Designing a nanobody against the archaeal nascent polypeptide-associated complex protein

Methionine is the signature residue of this site on the archaeal nascent polypeptide-associated complex protein. Its flexible, oily side chain recurs along the N-terminal region, beside strands bearing both polar and hydrophobic groups. All structures and binding outcomes here come from computer prediction, with nothing measured.

The target sequence: MMGMNPRQMKKLMRQMGIKMEELEGVREVVIRLENREIILRDPAVTVITAQGEKSYQIVPGSEEVRQTLNISEEDIKLVMEQAGVDYDTARKALEETKGDLAEAILKLQE

The starting nanobody: QVQLQESGGGLVQPGGSLRLSCAASGSIFNALLLGWYRQAPGKQREPVAISPTGGRSVYAEPVKGRFTISRDNAQNKVYLQMNSLKPEDTAVYYCWLKEPLAKDASWGQGTQVTVSS

Backbone model:
């Protein structure tokens, strides 16, 4: 009697009107803030529904913080002019160089 | 797997109070669910209280308003405060805990509560 198997637990929870679903295959949970993202990798995610309310419990495997990259139209136009490339090419170069104008232009002039 | 041990049961008169304690062998901070159930002689196990982490506690109708589940994460303990006890509350009380990623929930060996005049 050392463990309560999933069937026994589900029965007790059902008697109390509680549903629990452990989500399978979750690769990440992203929490998006105004100027950054918090990325929880390989999390255990469980959805609990009780008394008409739903909640999510998230236990991360690892956590990463990523600053939101904001590439301006002005920077894209500058890369277009200096490197002689179209809009999409300039934008892609800026994305690959994390917004560094000089590096993006140099990359495209190789 | 976390091991659980209940204590605090005993003999009490109707209208009395008891506080059950459940000591966990490890951290309960990340538990998905904490709960108490009970079993009287000759009856099926029945839920008493369930506390989803991050949500409101849910109580079986016969104990609503009289019993309160709580936790102390620092001491890794779960409690059941039982007030206004009735003879119908006589049972062995078991705590249980479900951890993330564990297939089974852990449960203790129980503590006897006897309410008689």
């Amino acid at each position: 009697m050392m463990g309560m198997n999933p069937r026994q637990m589900k029965k007790l929870m059902r008697q109390m009107g509680i549903k629990m679903e452990e989500l399978e295959g979750v690769r990440e949970v992203v929490i998006r803030l105004e100027n950054r993202e918090i990325i929880l990798r390989d999390p255990a995610v469980t959805v609990i529904t009780a008394q008409g309310e739903k909640s999510y419990q998230i236990v991360p495997g690892s956590e990463e913080v990523r600053q939101t990259l904001n590439i301006s139209e002005e920077d894209i136009k500058l890369v277009m002019e200096q490197a002689g490339v179209d809009y999409d090419t300039a934008r892609k170069a800026l994305e690959e160089t994390k917004g560094d104008l000089a590096e993006a232009i140099l990359k495209l002039q190789e | 797997q976390v091991q659980l041990q209940e204590s605090g049961g005993g003999l009490v008169q109707p209208g009395g109070s008891l506080r059950l304690s459940c000591a966990a062998s490890g951290s309960i901070f990340n538990a998905l669910l904490l709960g108490w159930y009970r079993q009287a002689p000759g009856k099926q196990r029945e839920p008493v209280a369930i506390s989803p982490t991050g949500g409101r506690s849910v109580y079986a109708e016969p104990v609503k308003g009289r019993f309160t589940i709580s936790r102390d994460n620092a001491q890794n303990k779960v409690y059941l405060q039982m007030n206004s006890l009735k003879p119908e509350d006589t049972a062995v009380y078991y705590c249980w805990l479900k951890e993330p990623l564990a297939k089974d929930a852990s449960w203790g060996q129980g503590t006897q509560v006897t309410v008689s005049s």

Numbering is sequential along each chain, with no antibody scheme. Each candidate edits the incumbent, the best binder so far, and is compared with it. At the start, the binder's framework and CDR3 cover the target's N-terminal segment and helix, while CDR1 and CDR2 reach toward its strands.

The first candidate is G55L+K98L. In CDR2, Gly55 has no steady contact; in CDR3, Lys98 lies against target Met9 and forms a salt bridge with target Glu22. What is the verdict?

Result: Favourable, with a large predicted gain, and this becomes the incumbent. Leu55 spreads across target Ile48, Glu53, Lys54 and Ser55, while Leu98 trades the salt bridge for target Met20 and keeps Met9. New hydrophobic burial probably helps, though the edits are not separated.

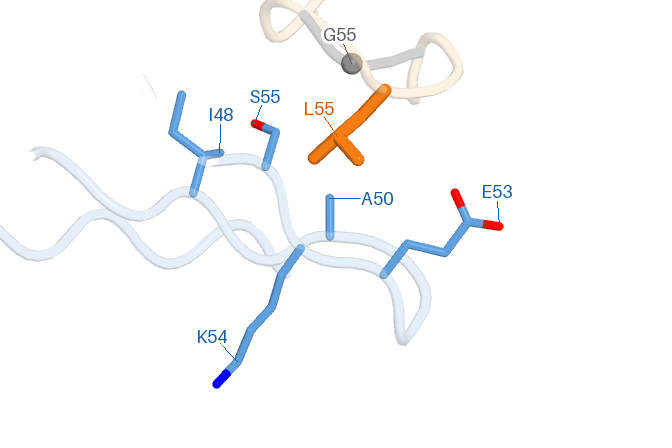
G55L beside target Ile48, Ala50 and Glu53 to Ser55, with the old side chain gray, the new one orange and target residues blue. Dashes in these pictures mark polar contacts in a single prediction; the text follows the consensus of the predictions, so the two can differ.

In S57A+K103P, the outgoing Ser57 of CDR2 only grazes target Gln51, as Lys103 of CDR3 does target Pro6. Should this count as a gain-of-binding variant?

Result: No, predicted binding is about the same, and the incumbent stays. The replacements make equally faint contact, suggesting that both positions are peripheral.

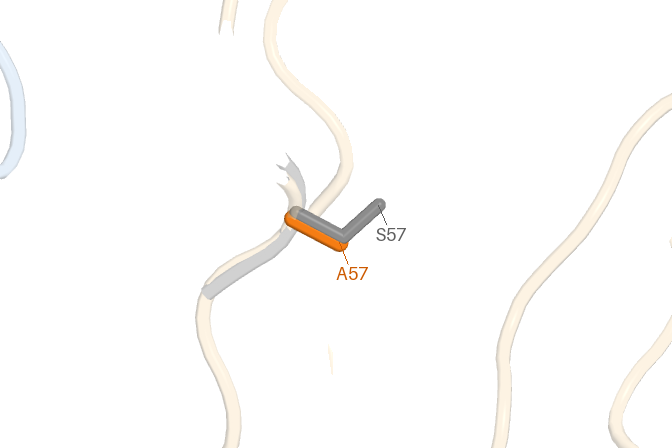
S57A, with no target residue near enough to draw.

Next comes L33M+R56S. Leu33 in CDR1 touches target Met13 and Ile48; Arg56 in CDR2 has a salt bridge to target Glu53 and a backbone hydrogen bond to Gln51. Verdict?

Result: Neutral in the prediction, so neither edit is kept. Met33 covers the same residues, and Ser56 hydrogen-bonds to target Glu53. The salt bridge appears replaceable by another polar contact.

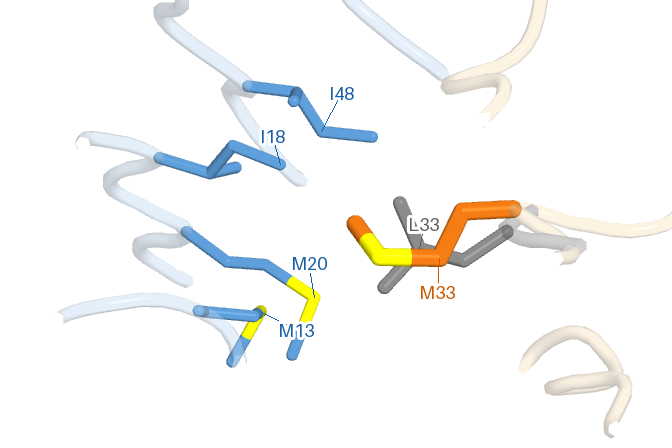
L33M among target Met13, Ile18, Met20 and Ile48.

F29S+T53S replaces Phe29 in CDR1, which has no lasting contact, and Thr53 in CDR2, which makes a backbone hydrogen bond to target Ser55. Does binding go down?

Result: No, it is predicted to go up, making this the new incumbent. Ser53 keeps that bond and also rests against and hydrogen-bonds to target Gln57, while binder Leu55 reaches target Thr49. This closer fit may explain the gain, although Ser29, still out of contact, could contribute indirectly.

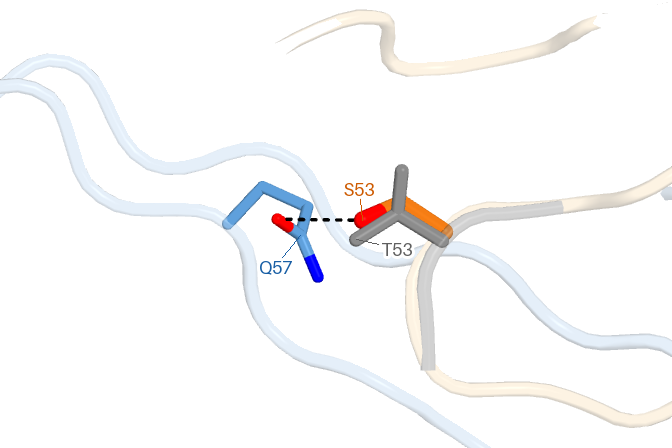
T53S beside target Gln57.

S53R+L98K replaces Ser53, bonded to target Ser55 and Gln57, and Leu98, which meets target Met9 and Met20. True or false: this would boost affinity.

Result: False; predicted affinity stays about level, and the incumbent holds. Arg53 preserves the bonds to both partners, and Lys98 reaches both methionines, presumably with its hydrocarbon stem. Since lysine serves here, the earlier large gain more likely came from Leu55.

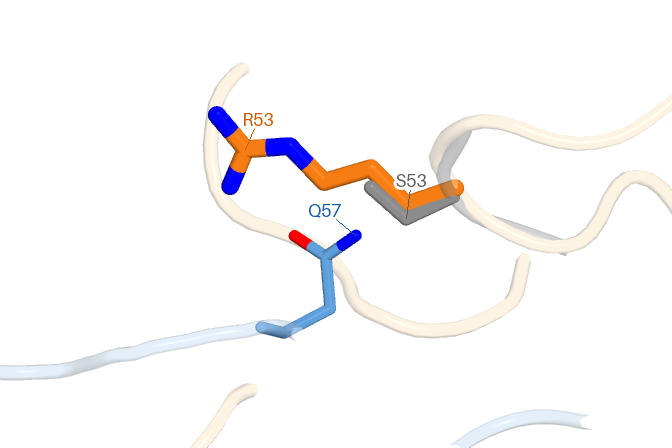
S53R beside target Gln57.

In L55A+S57R, the outgoing Leu55 spans target Ile48 to Ala50 and Glu53 to Ser55, while Ser57 makes a backbone hydrogen bond to target Gln51. Is this likely to be harmful?

Result: Yes, predicted binding is far weaker, and the pair is dropped. Ala55 merely brushes target Ala50 and Ser55, and Arg57 loses the bond. Alanine is probably too short to cover this patch, though arginine may share the blame.

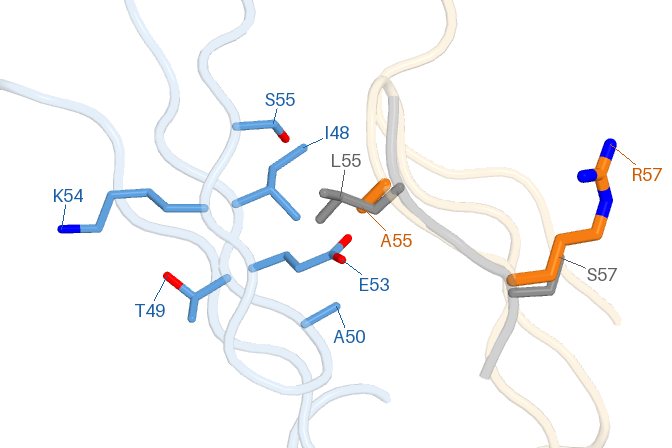
L55A+S57R by target Ile48 to Ala50 and Glu53 to Ser55.

L32Q+G54T changes Leu32 in CDR1, which leans on target Gln57, and Gly54 in CDR2, which skims target Ser55. What is the verdict?

Result: Unfavourable, with weaker predicted binding, so the incumbent stands. Gln32 hydrogen-bonds to target Thr46 and Gln57, and Thr54 to target Ser55, but binder Ser53 loses its hold on Gln57. The new bonds may not repay the cost of shedding water and disturbing the loop.

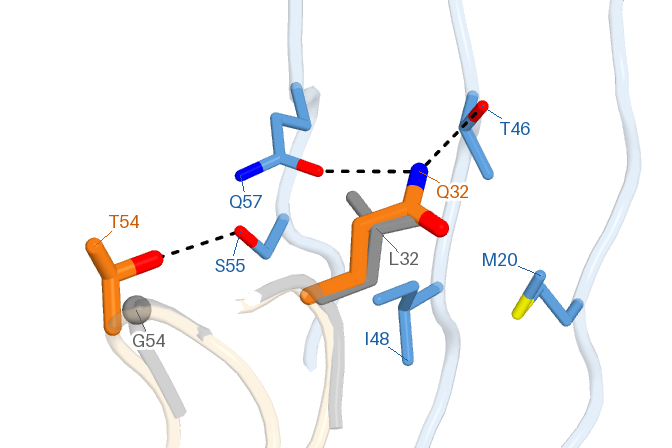
L32Q+G54T near target Met20, Thr46, Ile48, Ser55 and Gln57.

L32I+V58I replaces Leu32, next to target Gln57, and Val58 in CDR2, which contacts target Met16, Ile18 and Gln51. Is this a gain-of-binding variant?

Result: No, it is predicted to lose binding and is set aside. Ile32 leaves target Gln57 for Thr46 and Ile48, while Ile58 keeps valine's partners. Binder Ser53 no longer rests on Gln57 and binder Ser57 loses its bond to target Gln51, so even these conservative edits may unseat CDR2.

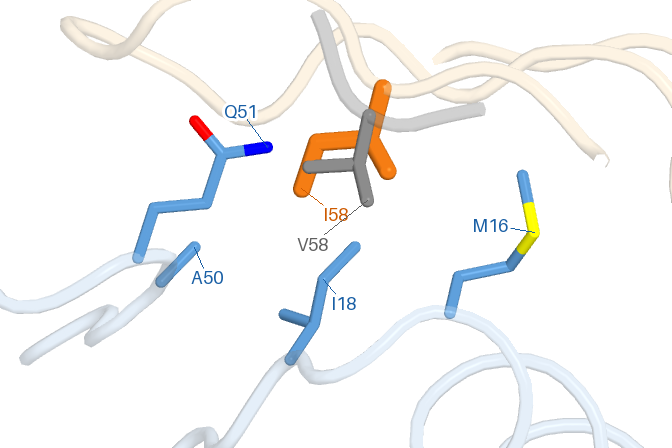
V58I among target Met16, Ile18, Ala50 and Gln51.

In L33V+D104E, the outgoing Leu33 touches target Met13, and Asp104 in CDR3 lightly brushes target Met4, Asn5 and Pro6. Verdict?

Result: Neutral, by prediction, leaving the incumbent in place. Val33 still reaches target Met13, and Glu104 settles against target Asn5. Both retain the old chemistry, which probably explains why little changes.

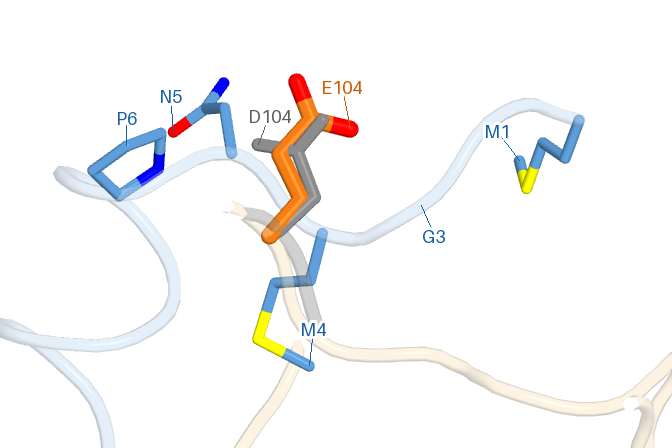
D104E near target Met1 and Gly3 to Pro6.

S57A+Y59F removes hydroxyls from Ser57, whose backbone bonds to target Gln51, and from its CDR2 neighbour Tyr59, which grazes target Met16. Does binding go down?

Result: No, it is expected to hold steady, and the incumbent remains. Ala57 keeps the backbone bond and Phe59 stays marginal, so neither hydroxyl seems necessary.

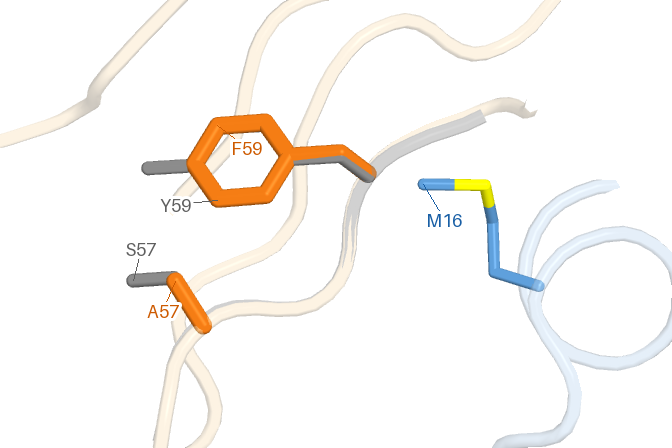
S57A+Y59F, with target Met16.

I50M+P52Y alters CDR2 at Ile50, seated on target Met16 and Ile18, and Pro52, in faint contact with target Ile18, Ile48 and Ala50. True or false: affinity would rise.

Result: False; predicted affinity falls sharply, and the edits are discarded. Met50 adds target Leu12 and Met13, while Tyr52 meets Ile48 and Ala50 and hydrogen-bonds to Gln51. Yet binder Ser53 loses its backbone bond to target Ser55 and its Gln57 contacts. Added bulk or the missing proline may reshape the loop.

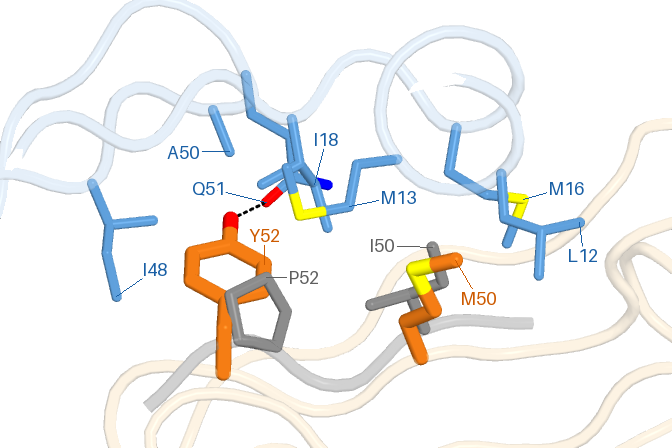
I50M+P52Y among target Leu12, Met13, Met16, Ile18, Ile48, Ala50 and Gln51.

L32I+L55W replaces Leu32, beside target Gln57, and Leu55, which covers the target patch from Ile48 to Ser55. Is this likely to be harmful?

Result: Yes, the predicted loss is large, and the incumbent stays. Ile32 contacts target Thr46 and Gln57. Trp55 retains target Ala50, Glu53 and Ser55 but loses Ile48, Thr49 and Lys54, and neighbouring backbone bonds disappear. The broad ring probably fits poorly, although L32I has also appeared in another weaker candidate.

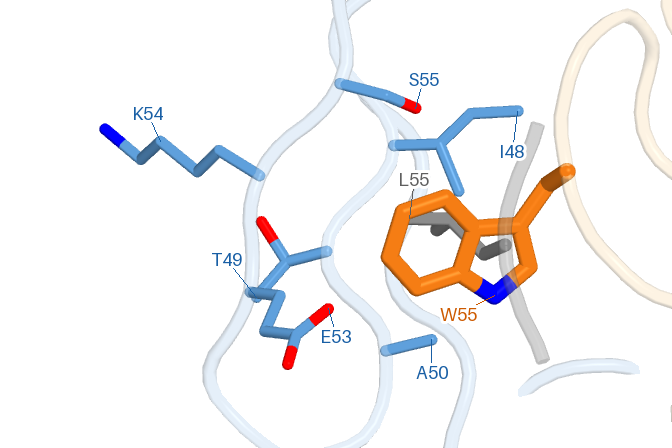
L55W by target Ile48 to Ala50 and Glu53 to Ser55.

L55F+D104T changes Leu55 on that same patch and Asp104, which skims target Met4 to Pro6. What is the verdict?

Result: Unfavourable, with much weaker predicted binding; neither edit is kept. Phe55 retains all of leucine's partners except target Thr49, and Thr104 meets target Pro6. Binder Ser57 and Val58 lose hold of target Gln51. A flat ring may displace the loop, though the lost charge at binder position 104 could also matter.

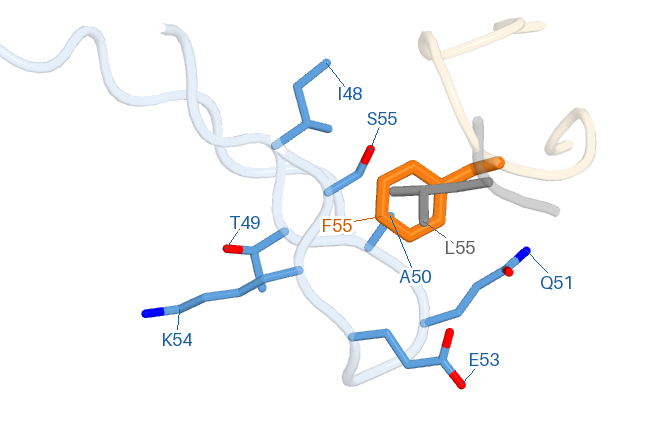
L55F by target Ile48 to Gln51 and Glu53 to Ser55.

L33Y+D104F puts rings in place of Leu33, against target Met13, and Asp104, at the fringe of target Met4 to Pro6. Should this count as a gain-of-binding variant?

Result: No, it is predicted to lose heavily and is dropped. Tyr33 reaches target Met13, Ile18, Met20 and Ile48, while Phe104 lies along Gly3 to Pro6. These wider contacts do not explain the loss; crowding is one possibility.

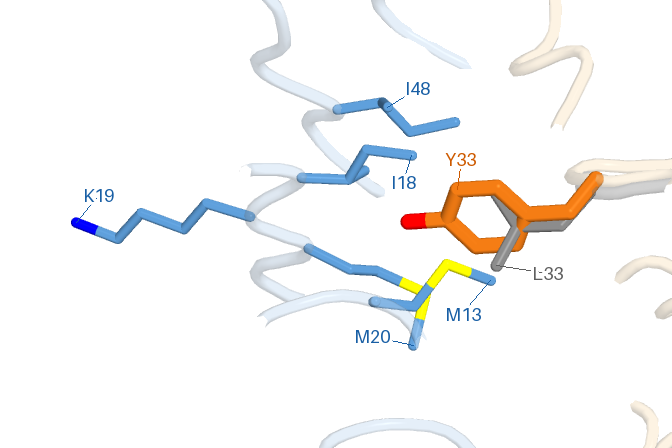
L33Y among target Met13, Ile18, Lys19, Met20 and Ile48.

I50Y+L98P replaces Ile50, on target Met16 and Ile18, and Leu98, on target Met9 and Met20. Verdict?

Result: Strongly detrimental in the prediction, so the incumbent holds. Tyr50 keeps the same partners, but Pro98 makes no steady contact, and binder Ser53 lets go of target Gln57. Proline lacks the reach of leucine or lysine and may distort CDR3, though tyrosine's bulk could also contribute.

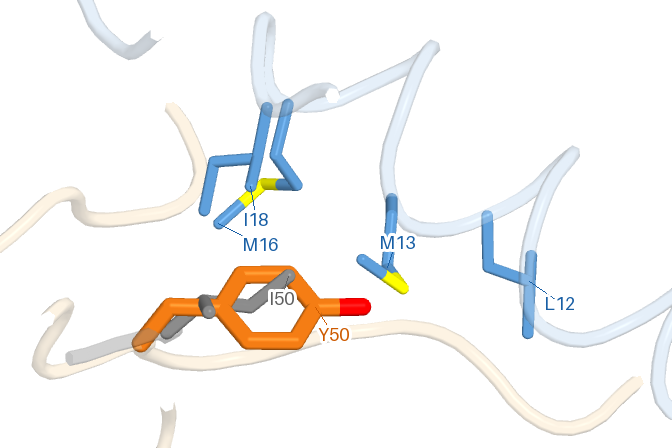
I50Y among target Leu12, Met13, Met16 and Ile18.

L32F+G54F enlarges Leu32, against target Gln57, and Gly54, just within reach of target Ser55. Does binding go down?

Result: Yes, it is predicted to drop steeply, and the edits are not kept. Phe32 adds target Met20, Thr46 and Ile48, whereas Phe54 still only grazes Ser55. Binder Ser53 no longer rests against target Gln57, suggesting that the rings disturb CDR2, which may need glycine's flexibility.

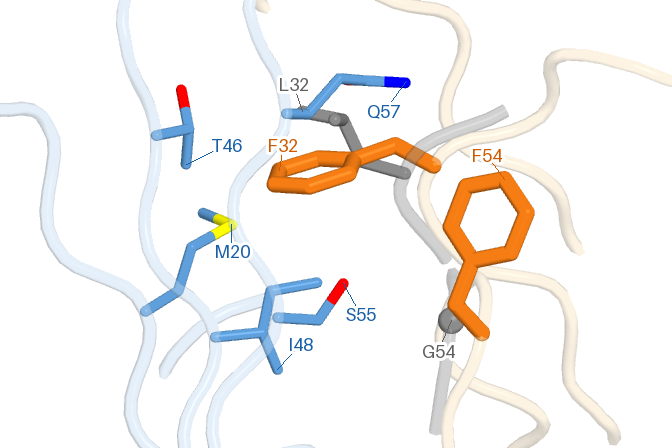
L32F+G54F near target Met20, Thr46, Ile48, Ser55 and Gln57.

The best design overall carries F29S+T53S+G55L+K98L. Its predicted binding is far better than that of the start, and the modelled interface is moderately confident.

The final sequence: QVQLQESGGGLVQPGGSLRLSCAASGSISNALLLGWYRQAPGKQREPVAISPSGLRSVYAEPVKGRFTISRDNAQNKVYLQMNSLKPEDTAVYYCWLLEPLAKDASWGQGTQVTVSS

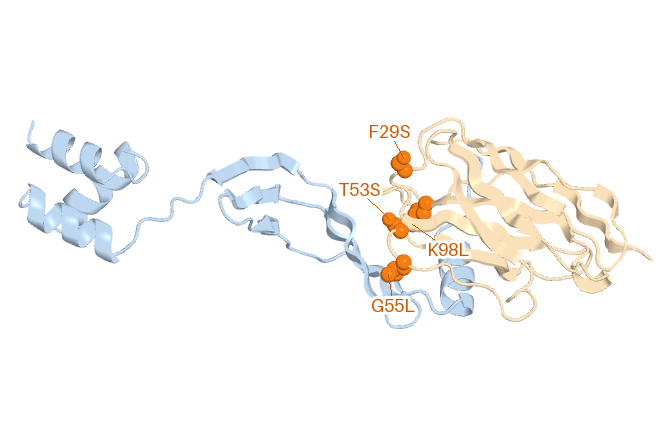
The whole final complex, with the target pale blue, the binder pale orange and side chains that differ from the start as orange spheres.

The predictions favour a binder that covers the target's methionines and fits CDR2 closely against its strands. Binder Tyr37, Pro47, Ala60, Trp96 and Trp107, never varied, supply hydrophobic cover for the N-terminal segment and helix. Binder Ile50 and Val58 meet target Met16 and Ile18. Position 98 appears to need a long side chain, leucine or lysine, for target Met9 and Met20, while position 33 accepts leucine, methionine or valine against Met13.

On the strands, the clearest preference is leucine at binder position 55, over target Ile48 and its neighbours. The predictions also favour serine or arginine at 53 to engage target Gln57, with Leu32 and Gly54 retained and a small residue at 57. They disfavour shrinking Leu55, proline at 98, and aromatic rings at 32, 33, 50, 52, 54, 55 or 104, though all these edits come in pairs, leaving individual blame uncertain. Extra contacts alone do not bring better predicted binding, especially when they cost CDR2 its existing hold.